# Fitting a minibinder to a bacterial nucleotidyltransferase domain

Oily side chains favor burial, while polar groups give up water readily only if they find new hydrogen-bond partners. A binder must reconcile these demands on this bacterial nucleotidyltransferase domain-containing protein, where a partly hydrophobic helix lies beside a strand and a polar loop.

Target sequence: MTDLSITPDDLAVCRRSAQRLREQDREAEVARRAETWRLACVAAGLLRERFDATRVVVFGSLADQERSFTRWSDVDIAAWGISPADTFRALGAVMDISDAPLVNLVDVNTCTASLLETIERDGIDV

Starting minibinder, 86 residues: MSEEKKEEPIELFRGYQGYMPTQEELEDQLAGLNSFKKQFKSPSKYRYLIALLEEVMESEAIDEEIREKARSIAEAFEERVRELEQ

Predicted starting complex, target first:
Amino acid sequence: MTDLSITPDDLAVCRRSAQRLREQDREAEVARRAETWRLACVAAGLLRERFDATRVVVFGSLADQERSFTRWSDVDIAAWGISPADTFRALGAVMDISDAPLVNLVDVNTCTASLLETIERDGIDV
Amino acid sequence: MSEEKKEEPIELFRGYQGYMPTQEELEDQLAGLNSFKKQFKSPSKYRYLIALLEEVMESEAIDEEIREKARSIAEAFEERVRELEQ
Repeated sequence: MTDLSITPDDLAVCRRSAQRLREQDREAEVARRAETWRLACVAAGLLRERFDATRVVVFGSLADQERSFTRWSDVDIAAWGISPADTFRALGAVMDISDAPLVNLVDVNTCTASLLETIERDGIDV
Repeated sequence: MSEEKKEEPIELFRGYQGYMPTQEELEDQLAGLNSFKKQFKSPSKYRYLIALLEEVMESEAIDEEIREKARSIAEAFEERVRELEQ
């Protein structure tokens, strides 16, 4: 009664390797979240100091752009208190923080109520 | 006093965040965008800005003069993308 496909020792090695890969994946996810938080804090400081933002929130990706060339935008920032006349200048300044990931700004004073509701429901204050 | 059409808000970026500038605010914003045409070193930043400008170019609510400014800026950004990817 010999099974040459897999031995108990072979299964143990495969099991440990799979566990190590899962642990590496978890660590990478933690690192990405930490980097997102760091970039959001830098953006929040810039927005407060240069553009008079009164509140800054990190929220999810821009789902409406999933099929455009901008769908890989990694850090979404919402800000209150920015003058509508400064929106594009604030966007440019925030984008200058990082080459990758892209840091994207939503000026909530001019966004739709639906988007604002999503931001307030899912966002994390910075 | 040619202000009536320029004073009405225009819904832009419906797939982005519903940005609603007046025509005068949009002209000022386009001048601000033009100042970035050599600032960034990443092509993806310019591609994002080009997509924003395409919304302006495609809006029938915006005067043709303003749409042409957006097109000119988008063309400059496309040239910058080519430079950066070479």

Every structure here, and every gain, loss or tie, is a computational estimate rather than a measurement. Each variant is built from, and compared with, the best design so far, called the reference. Residues belong to the binder unless labelled as the target's.

## Met20Asn/Leu49Phe

Met20 lies in a loop and Leu49 in helix 3. Neither has defined contacts, because the starting design cannot be placed reliably on the target.

Predicted affinity rises, and this variant becomes the reference. Asn20 forms a backbone-to-backbone hydrogen bond with target Thr110 and rests against target Cys111 and Thr112. Phe49 meets target Phe88 and Leu91, plausibly burying more hydrophobic surface than leucine could. Either mutation may be responsible.

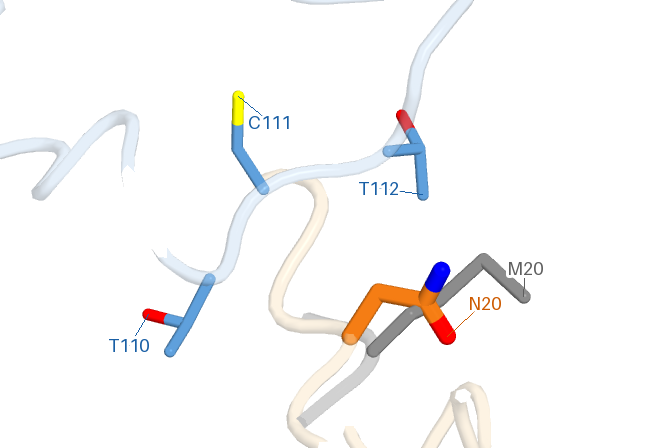
Met20Asn near target Thr110, Cys111 and Thr112, with the old binder laid onto the new pose (old side chain gray, new orange, target residues blue). Here and below, any dashes link polar atoms that lie close in one sampled model; the text follows the consensus of the predictions, so the two can differ.

## Gln17Ile/Leu33Asn

Loop residue Gln17 grazes target Phe59, Asp76, Val106 and Leu115, while Leu33 in helix 2 sits against target Phe88.

The variant ranks far worse and has no dependable binding mode. A polar amide is probably a poor substitute for leucine beside an aromatic ring, though Ile17 may contribute.

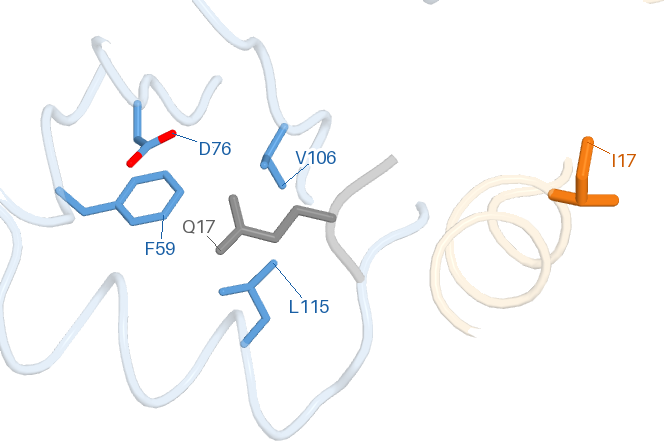
Gln17Ile overlaid on the earlier pose, with target Phe59, Asp76, Val106 and Leu115.

## Pro21Asn/Lys45Arg

Pro21, in the loop, touches target Thr110. Lys45 in helix 3 lies against target Met95 and forms a salt bridge with target Asp96.

Predicted affinity is about the same, so the reference stays. Arg45 keeps those contacts, adds a salt bridge to target Asp99 and hydrogen-bonds to the target backbone at Met95 and Ser98. However, Asn21 only skims target Thr110, and Gly18 loses its backbone bond to target Thr112. The gains and losses may cancel.

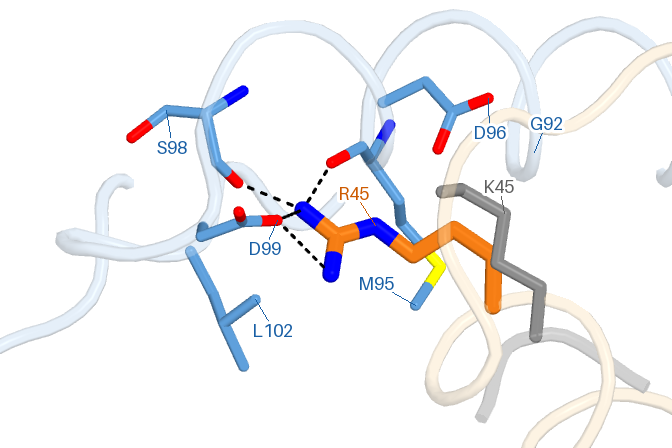
Lys45Arg with target Met95, Asp96, Ser98 and Asp99.

## Glu11His/Leu33Trp

Loop residue Glu11 has no lasting target contact, whereas Leu33 leans on target Phe88.

The pair is predicted to weaken binding sharply, leaving no reliable placement. Tryptophan is hydrophobic but bulky, so together with the asparagine result, this suggests that both size and polarity matter at position 33.

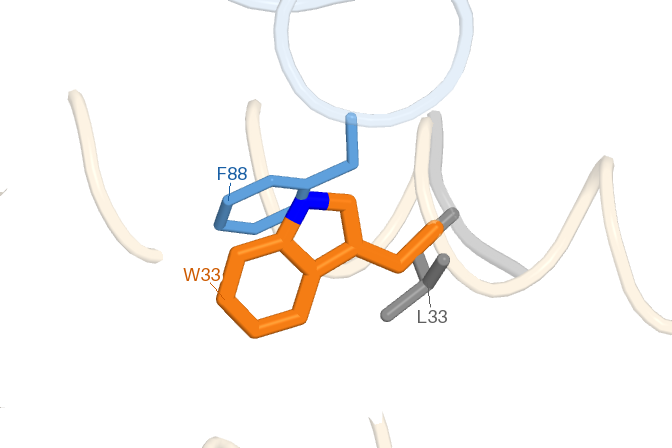
Leu33Trp overlaid on the earlier pose, beside target Phe88.

## Gly18Gln/Glu25Asn

The backbone of loop residue Gly18 bonds to that of target Thr112. Glu25 in helix 2 touches target Thr110.

This variant ranks better, and both mutations are kept. Gln18 reaches target Val106 and Leu115, Gln17 takes over the backbone bond, and Asn25 stays against target Thr110. The loop may benefit from covering more surface while keeping the target backbone paired, although removing the charge at position 25 could also matter.

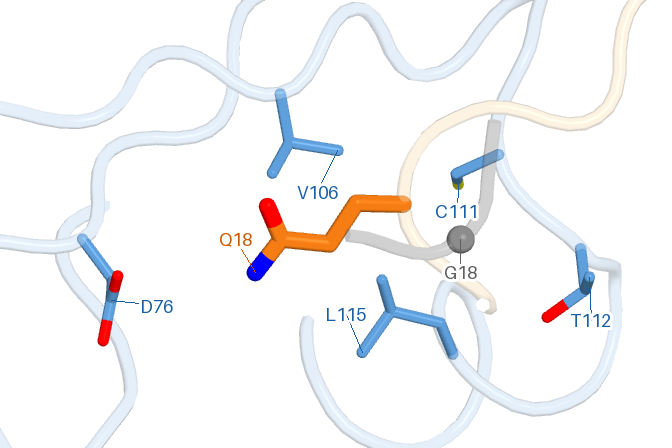
Gly18Gln with target Val106, Thr112 and Leu115.

## Pro21Glu/Phe40Ser

Pro21 rests on target Thr110, and Phe40, in the loop after helix 2, covers target Gly92.

Predicted affinity falls steeply, and the complex becomes uncertain. Glycine leaves a shallow spot on a helix that a ring can cover and serine probably cannot. Losing proline may also loosen the binder's loop.

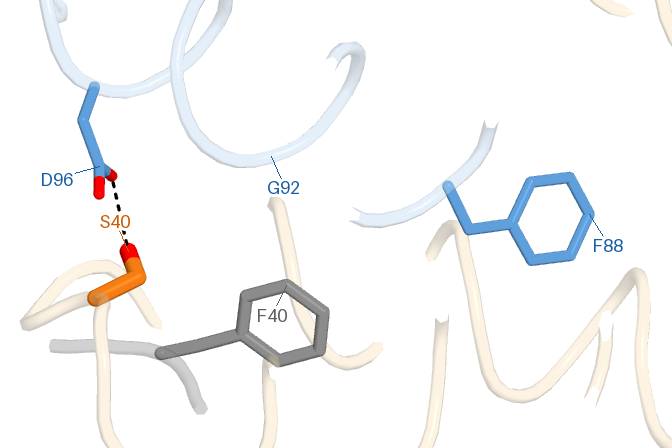
Phe40Ser with target Phe88, Gly92 and Asp96.

## Gln18Gly/Tyr48Glu

Gln18 contacts target Val106 and Leu115, and Tyr48 in helix 3 spans target Leu91 and Met95.

These mutations are predicted to impair binding. Gly18 reclaims the backbone bond from Gln17, Glu48 retains only target Met95, and Lys45 loses its salt bridge. A carboxylate likely suits this hydrophobic patch poorly, especially with target Asp96 nearby.

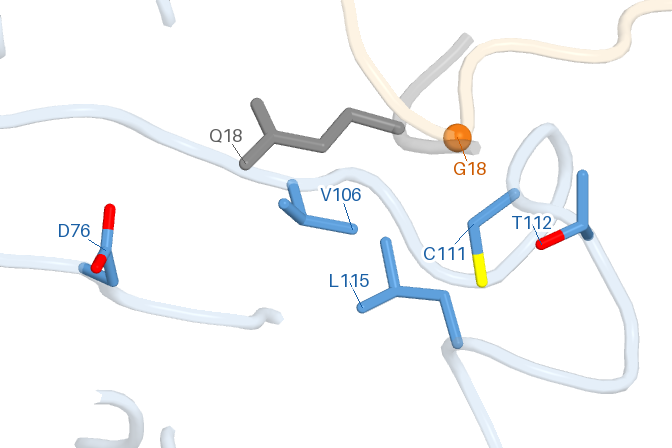
Gln18Gly with target Val106, Thr112 and Leu115.

## Gln17Ser/Gln29Ser

Gln17 bonds to the backbone of target Thr112 and touches target Leu115. Gln29 in helix 2 nestles among target Pro84, Thr87 and Phe88, hydrogen-bonding to the threonine.

The result ranks worse. Ser17 merely brushes target Asn104 and Val106. Ser29 still meets target Phe88 and bonds to the backbone of target Pro84, but loses the threonine. Serine seems too short to reproduce glutamine's contacts.

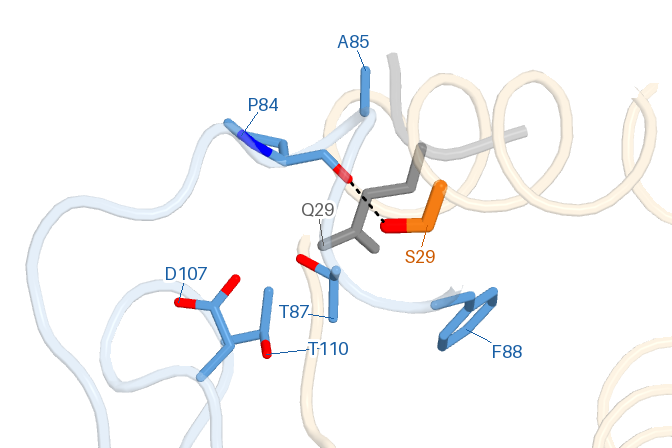
Gln29Ser with target Pro84, Thr87 and Phe88.

## Gln17Asn/Phe49Asp

Gln17 lies along target Thr112 and Leu115, and Phe49 presses against target Phe88 and Leu91.

A large drop in predicted affinity follows, with no trustworthy pose. The likeliest cause is the cost of putting a charge where a ring met two hydrophobic side chains, though Asn17 is not tested separately.

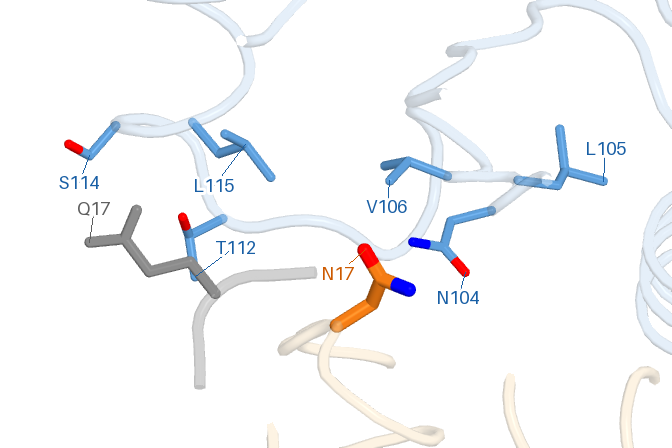
Gln17Asn overlaid on the earlier pose, with target Val106, Thr112 and Leu115.

## Tyr19Leu/Lys41Tyr

Both positions are in loops. Tyr19 touches target Phe88 and Thr110, while Lys41 has no consistent partner.

Binding is predicted to weaken greatly, and the binder finds no clear placement. Tyr19 links the target's helix and loop, a span that leucine may be unable to cover. The added tyrosine could also interfere.

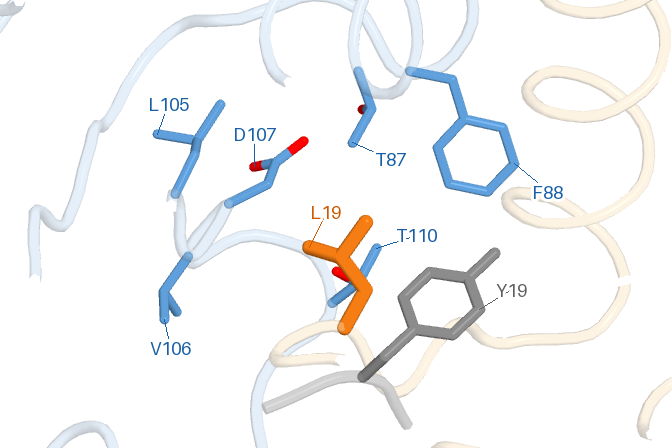
Tyr19Leu with target Phe88, Val106 and Thr110.

## Gln29Glu/Phe49Leu

Gln29 hydrogen-bonds to target Thr87, and Phe49 contacts target Phe88 and Leu91.

The variant ranks far below the reference, with its interface unresolved. Glutamate keeps glutamine's shape but adds a charge and removes a hydrogen-bond donor, while leucine gives up the aromatic face. Either change could undermine the fit around target Phe88.

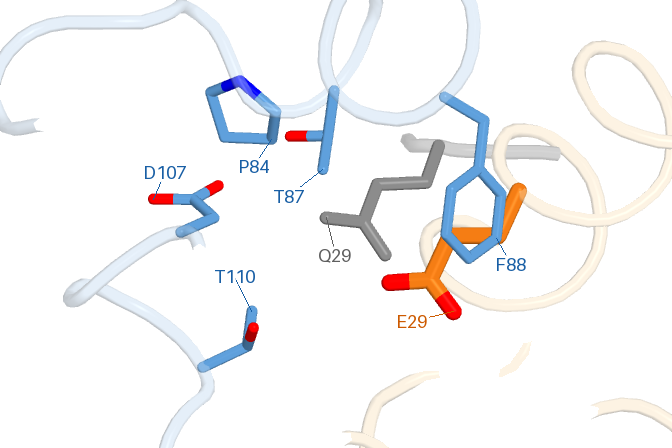
Gln29Glu with target Pro84, Thr87 and Phe88.

## Glu7Asp/Gly15Pro/Gln18Gly

Glu7 in helix 1 and Gly15 in the loop make no sustained contact. Gln18 touches target Val106 and Leu115.

The ranking is essentially unchanged, and the reference stands. The binder shifts: Gly18 bonds to target Thr112, Asp7 grazes target Trp72, and helix 2 gains contacts with target Pro84 and Ala85. Contacts lost by Gln17 and Pro21 may offset these.

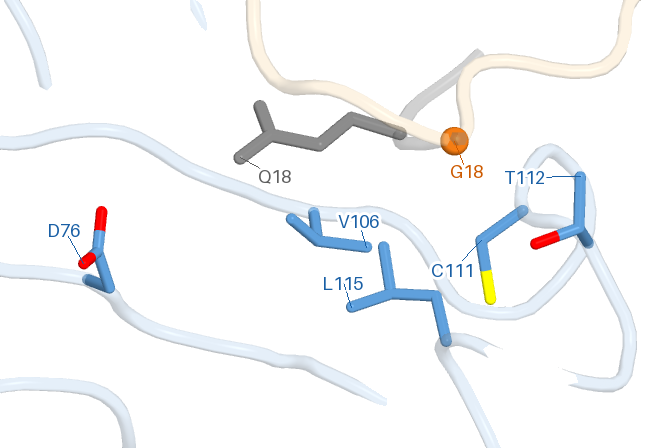
Gln18Gly with target Val106, Cys111, Thr112 and Leu115.

## Gln29Phe/Phe40Tyr

Gln29 sits among target Pro84, Thr87 and Phe88, and Phe40 lies over target Gly92.

Predicted affinity falls sharply, and no convincing complex emerges. Phenylalanine cannot supply glutamine's side-chain hydrogen bond and may crowd the site. The new hydroxyl at position 40 might add a burial penalty.

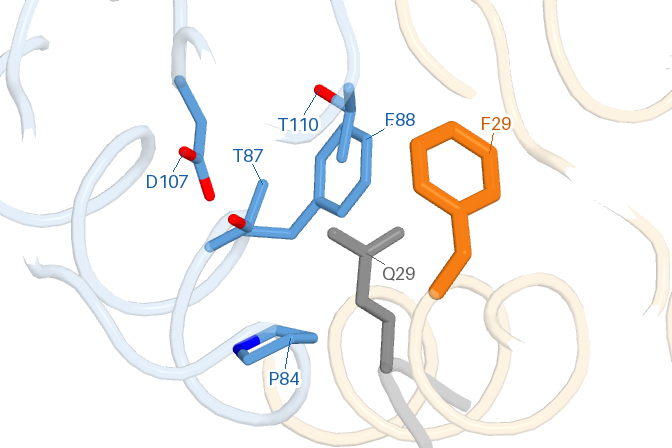
Gln29Phe with target Pro84, Thr87 and Phe88.

## Glu24Gln/Gln29Phe/Phe49Tyr

Glu24 in helix 2 has no regular target partner. Gln29 bonds to target Thr87, and Phe49 meets target Phe88 and Leu91.

Together the mutations are predicted to impair binding severely, leaving the pose undetermined. Phe29 is again a suspect, and Tyr49 may push a polar group into hydrophobic surroundings.

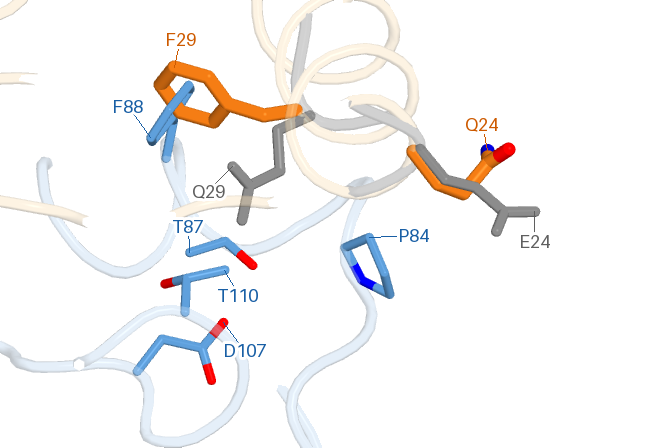
Gln29Phe and Glu24Gln overlaid on the earlier pose, with target Pro84, Thr87 and Phe88.

## Gly15Pro/Gln18Gly/Glu24Gln

Gly15 and Glu24 lack stable contacts, while Gln18 rests on target Val106 and Leu115.

This combination is predicted to strengthen binding and becomes the reference. Pro15 touches target Leu91, and Gly18 takes the backbone bond to target Thr112 from Gln17. Tyr16 now settles against target Val106 and Cys111 and bonds to the backbone of target Asp107.

Proline's rigidity and glycine's flexibility may together position Tyr16. Yet the same pair brought no gain alongside Glu7Asp, so context matters, even though Gln24 makes no lasting contact.

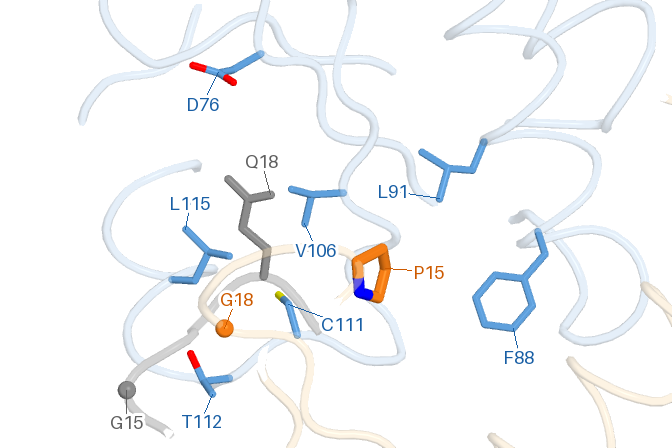
Gln18Gly and Gly15Pro with target Leu91, Val106, Cys111 and Thr112.

## Gln29Phe/Phe40Pro

In the new reference, Gln29 still engages target Pro84, Thr87 and Phe88, and Phe40 still covers target Gly92.

The variant ranks much worse and cannot be positioned with confidence, like the others carrying Phe29. Proline also removes an aromatic ring and may distort its loop.

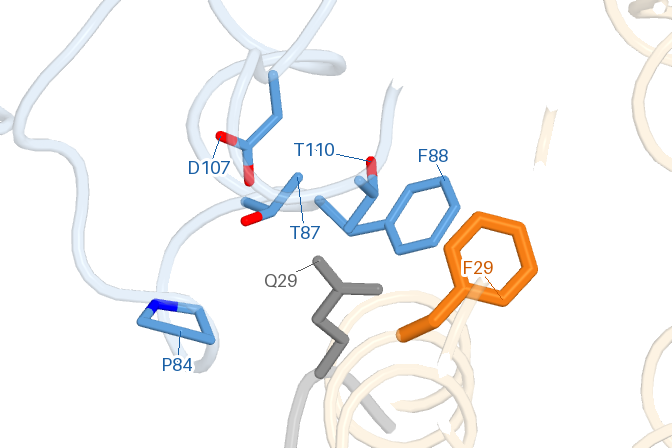
Gln29Phe beside target Pro84, Thr87 and Phe88.

## Glu7Asp/Pro9Lys

Neither Glu7 in helix 1 nor Pro9 in the following loop holds a contact with the target.

Predicted affinity rises, and both mutations are kept. Asp7 and Lys9 make no persistent contacts either, so the interface does not explain the gain.

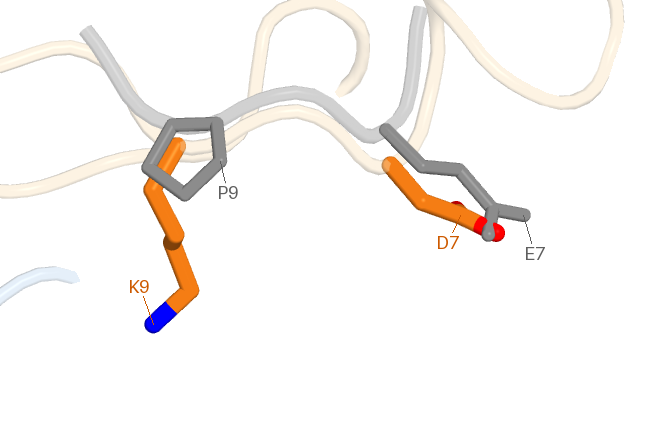
Glu7Asp and Pro9Lys, with no target residue close enough to draw.

## The resulting design

That last variant is the best overall, ranking far better than the start and giving a confidently predicted interface. It carries Glu7Asp/Pro9Lys/Gly15Pro/Met20Asn/Glu24Gln/Glu25Asn/Leu49Phe, with position 18 back at its original glycine.

Final sequence: MSEEKKDEKIELFRPYQGYNPTQQNLEDQLAGLNSFKKQFKSPSKYRYFIALLEEVMESEAIDEEIREKARSIAEAFEERVRELEQ

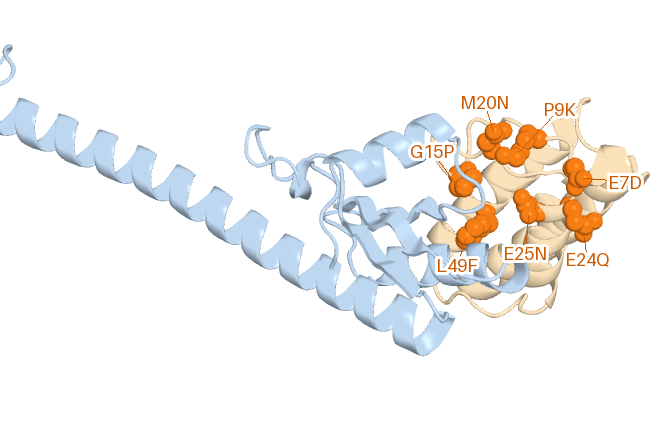
The final complex, with the target pale blue, the binder pale orange and side chains that differ from the start as orange spheres.

## What this target wants

The predictions favor a hydrophobic cluster around target Phe88, built from Tyr19, Leu33, Phe49 and Leu52. Aromatic residues extend it, with Tyr48 over target Leu91 and Met95 and Phe40 over target Gly92. At its edges, the neutral amide of Gln29 bonds to target Thr87, and a positive side chain at position 45 pairs with target Asp96.

They also favor a loop that matches the target's backbone. Gly18 and Asn20 bond to target Thr112 and Thr110, while Tyr16 covers target Val106, Cys111 and Leu115. Position 18 accepts glycine or glutamine, apparently depending on the rest of the sequence.

Because mutations always come in groups, the cautions are inferences. The predictions argue against acidic residues at 48 or 49, against polar or oversized side chains at 33, and against replacing Tyr19, Phe40 or Phe49. They also favor keeping glutamine at 17 and 29, since every variant that changes either one ranks worse.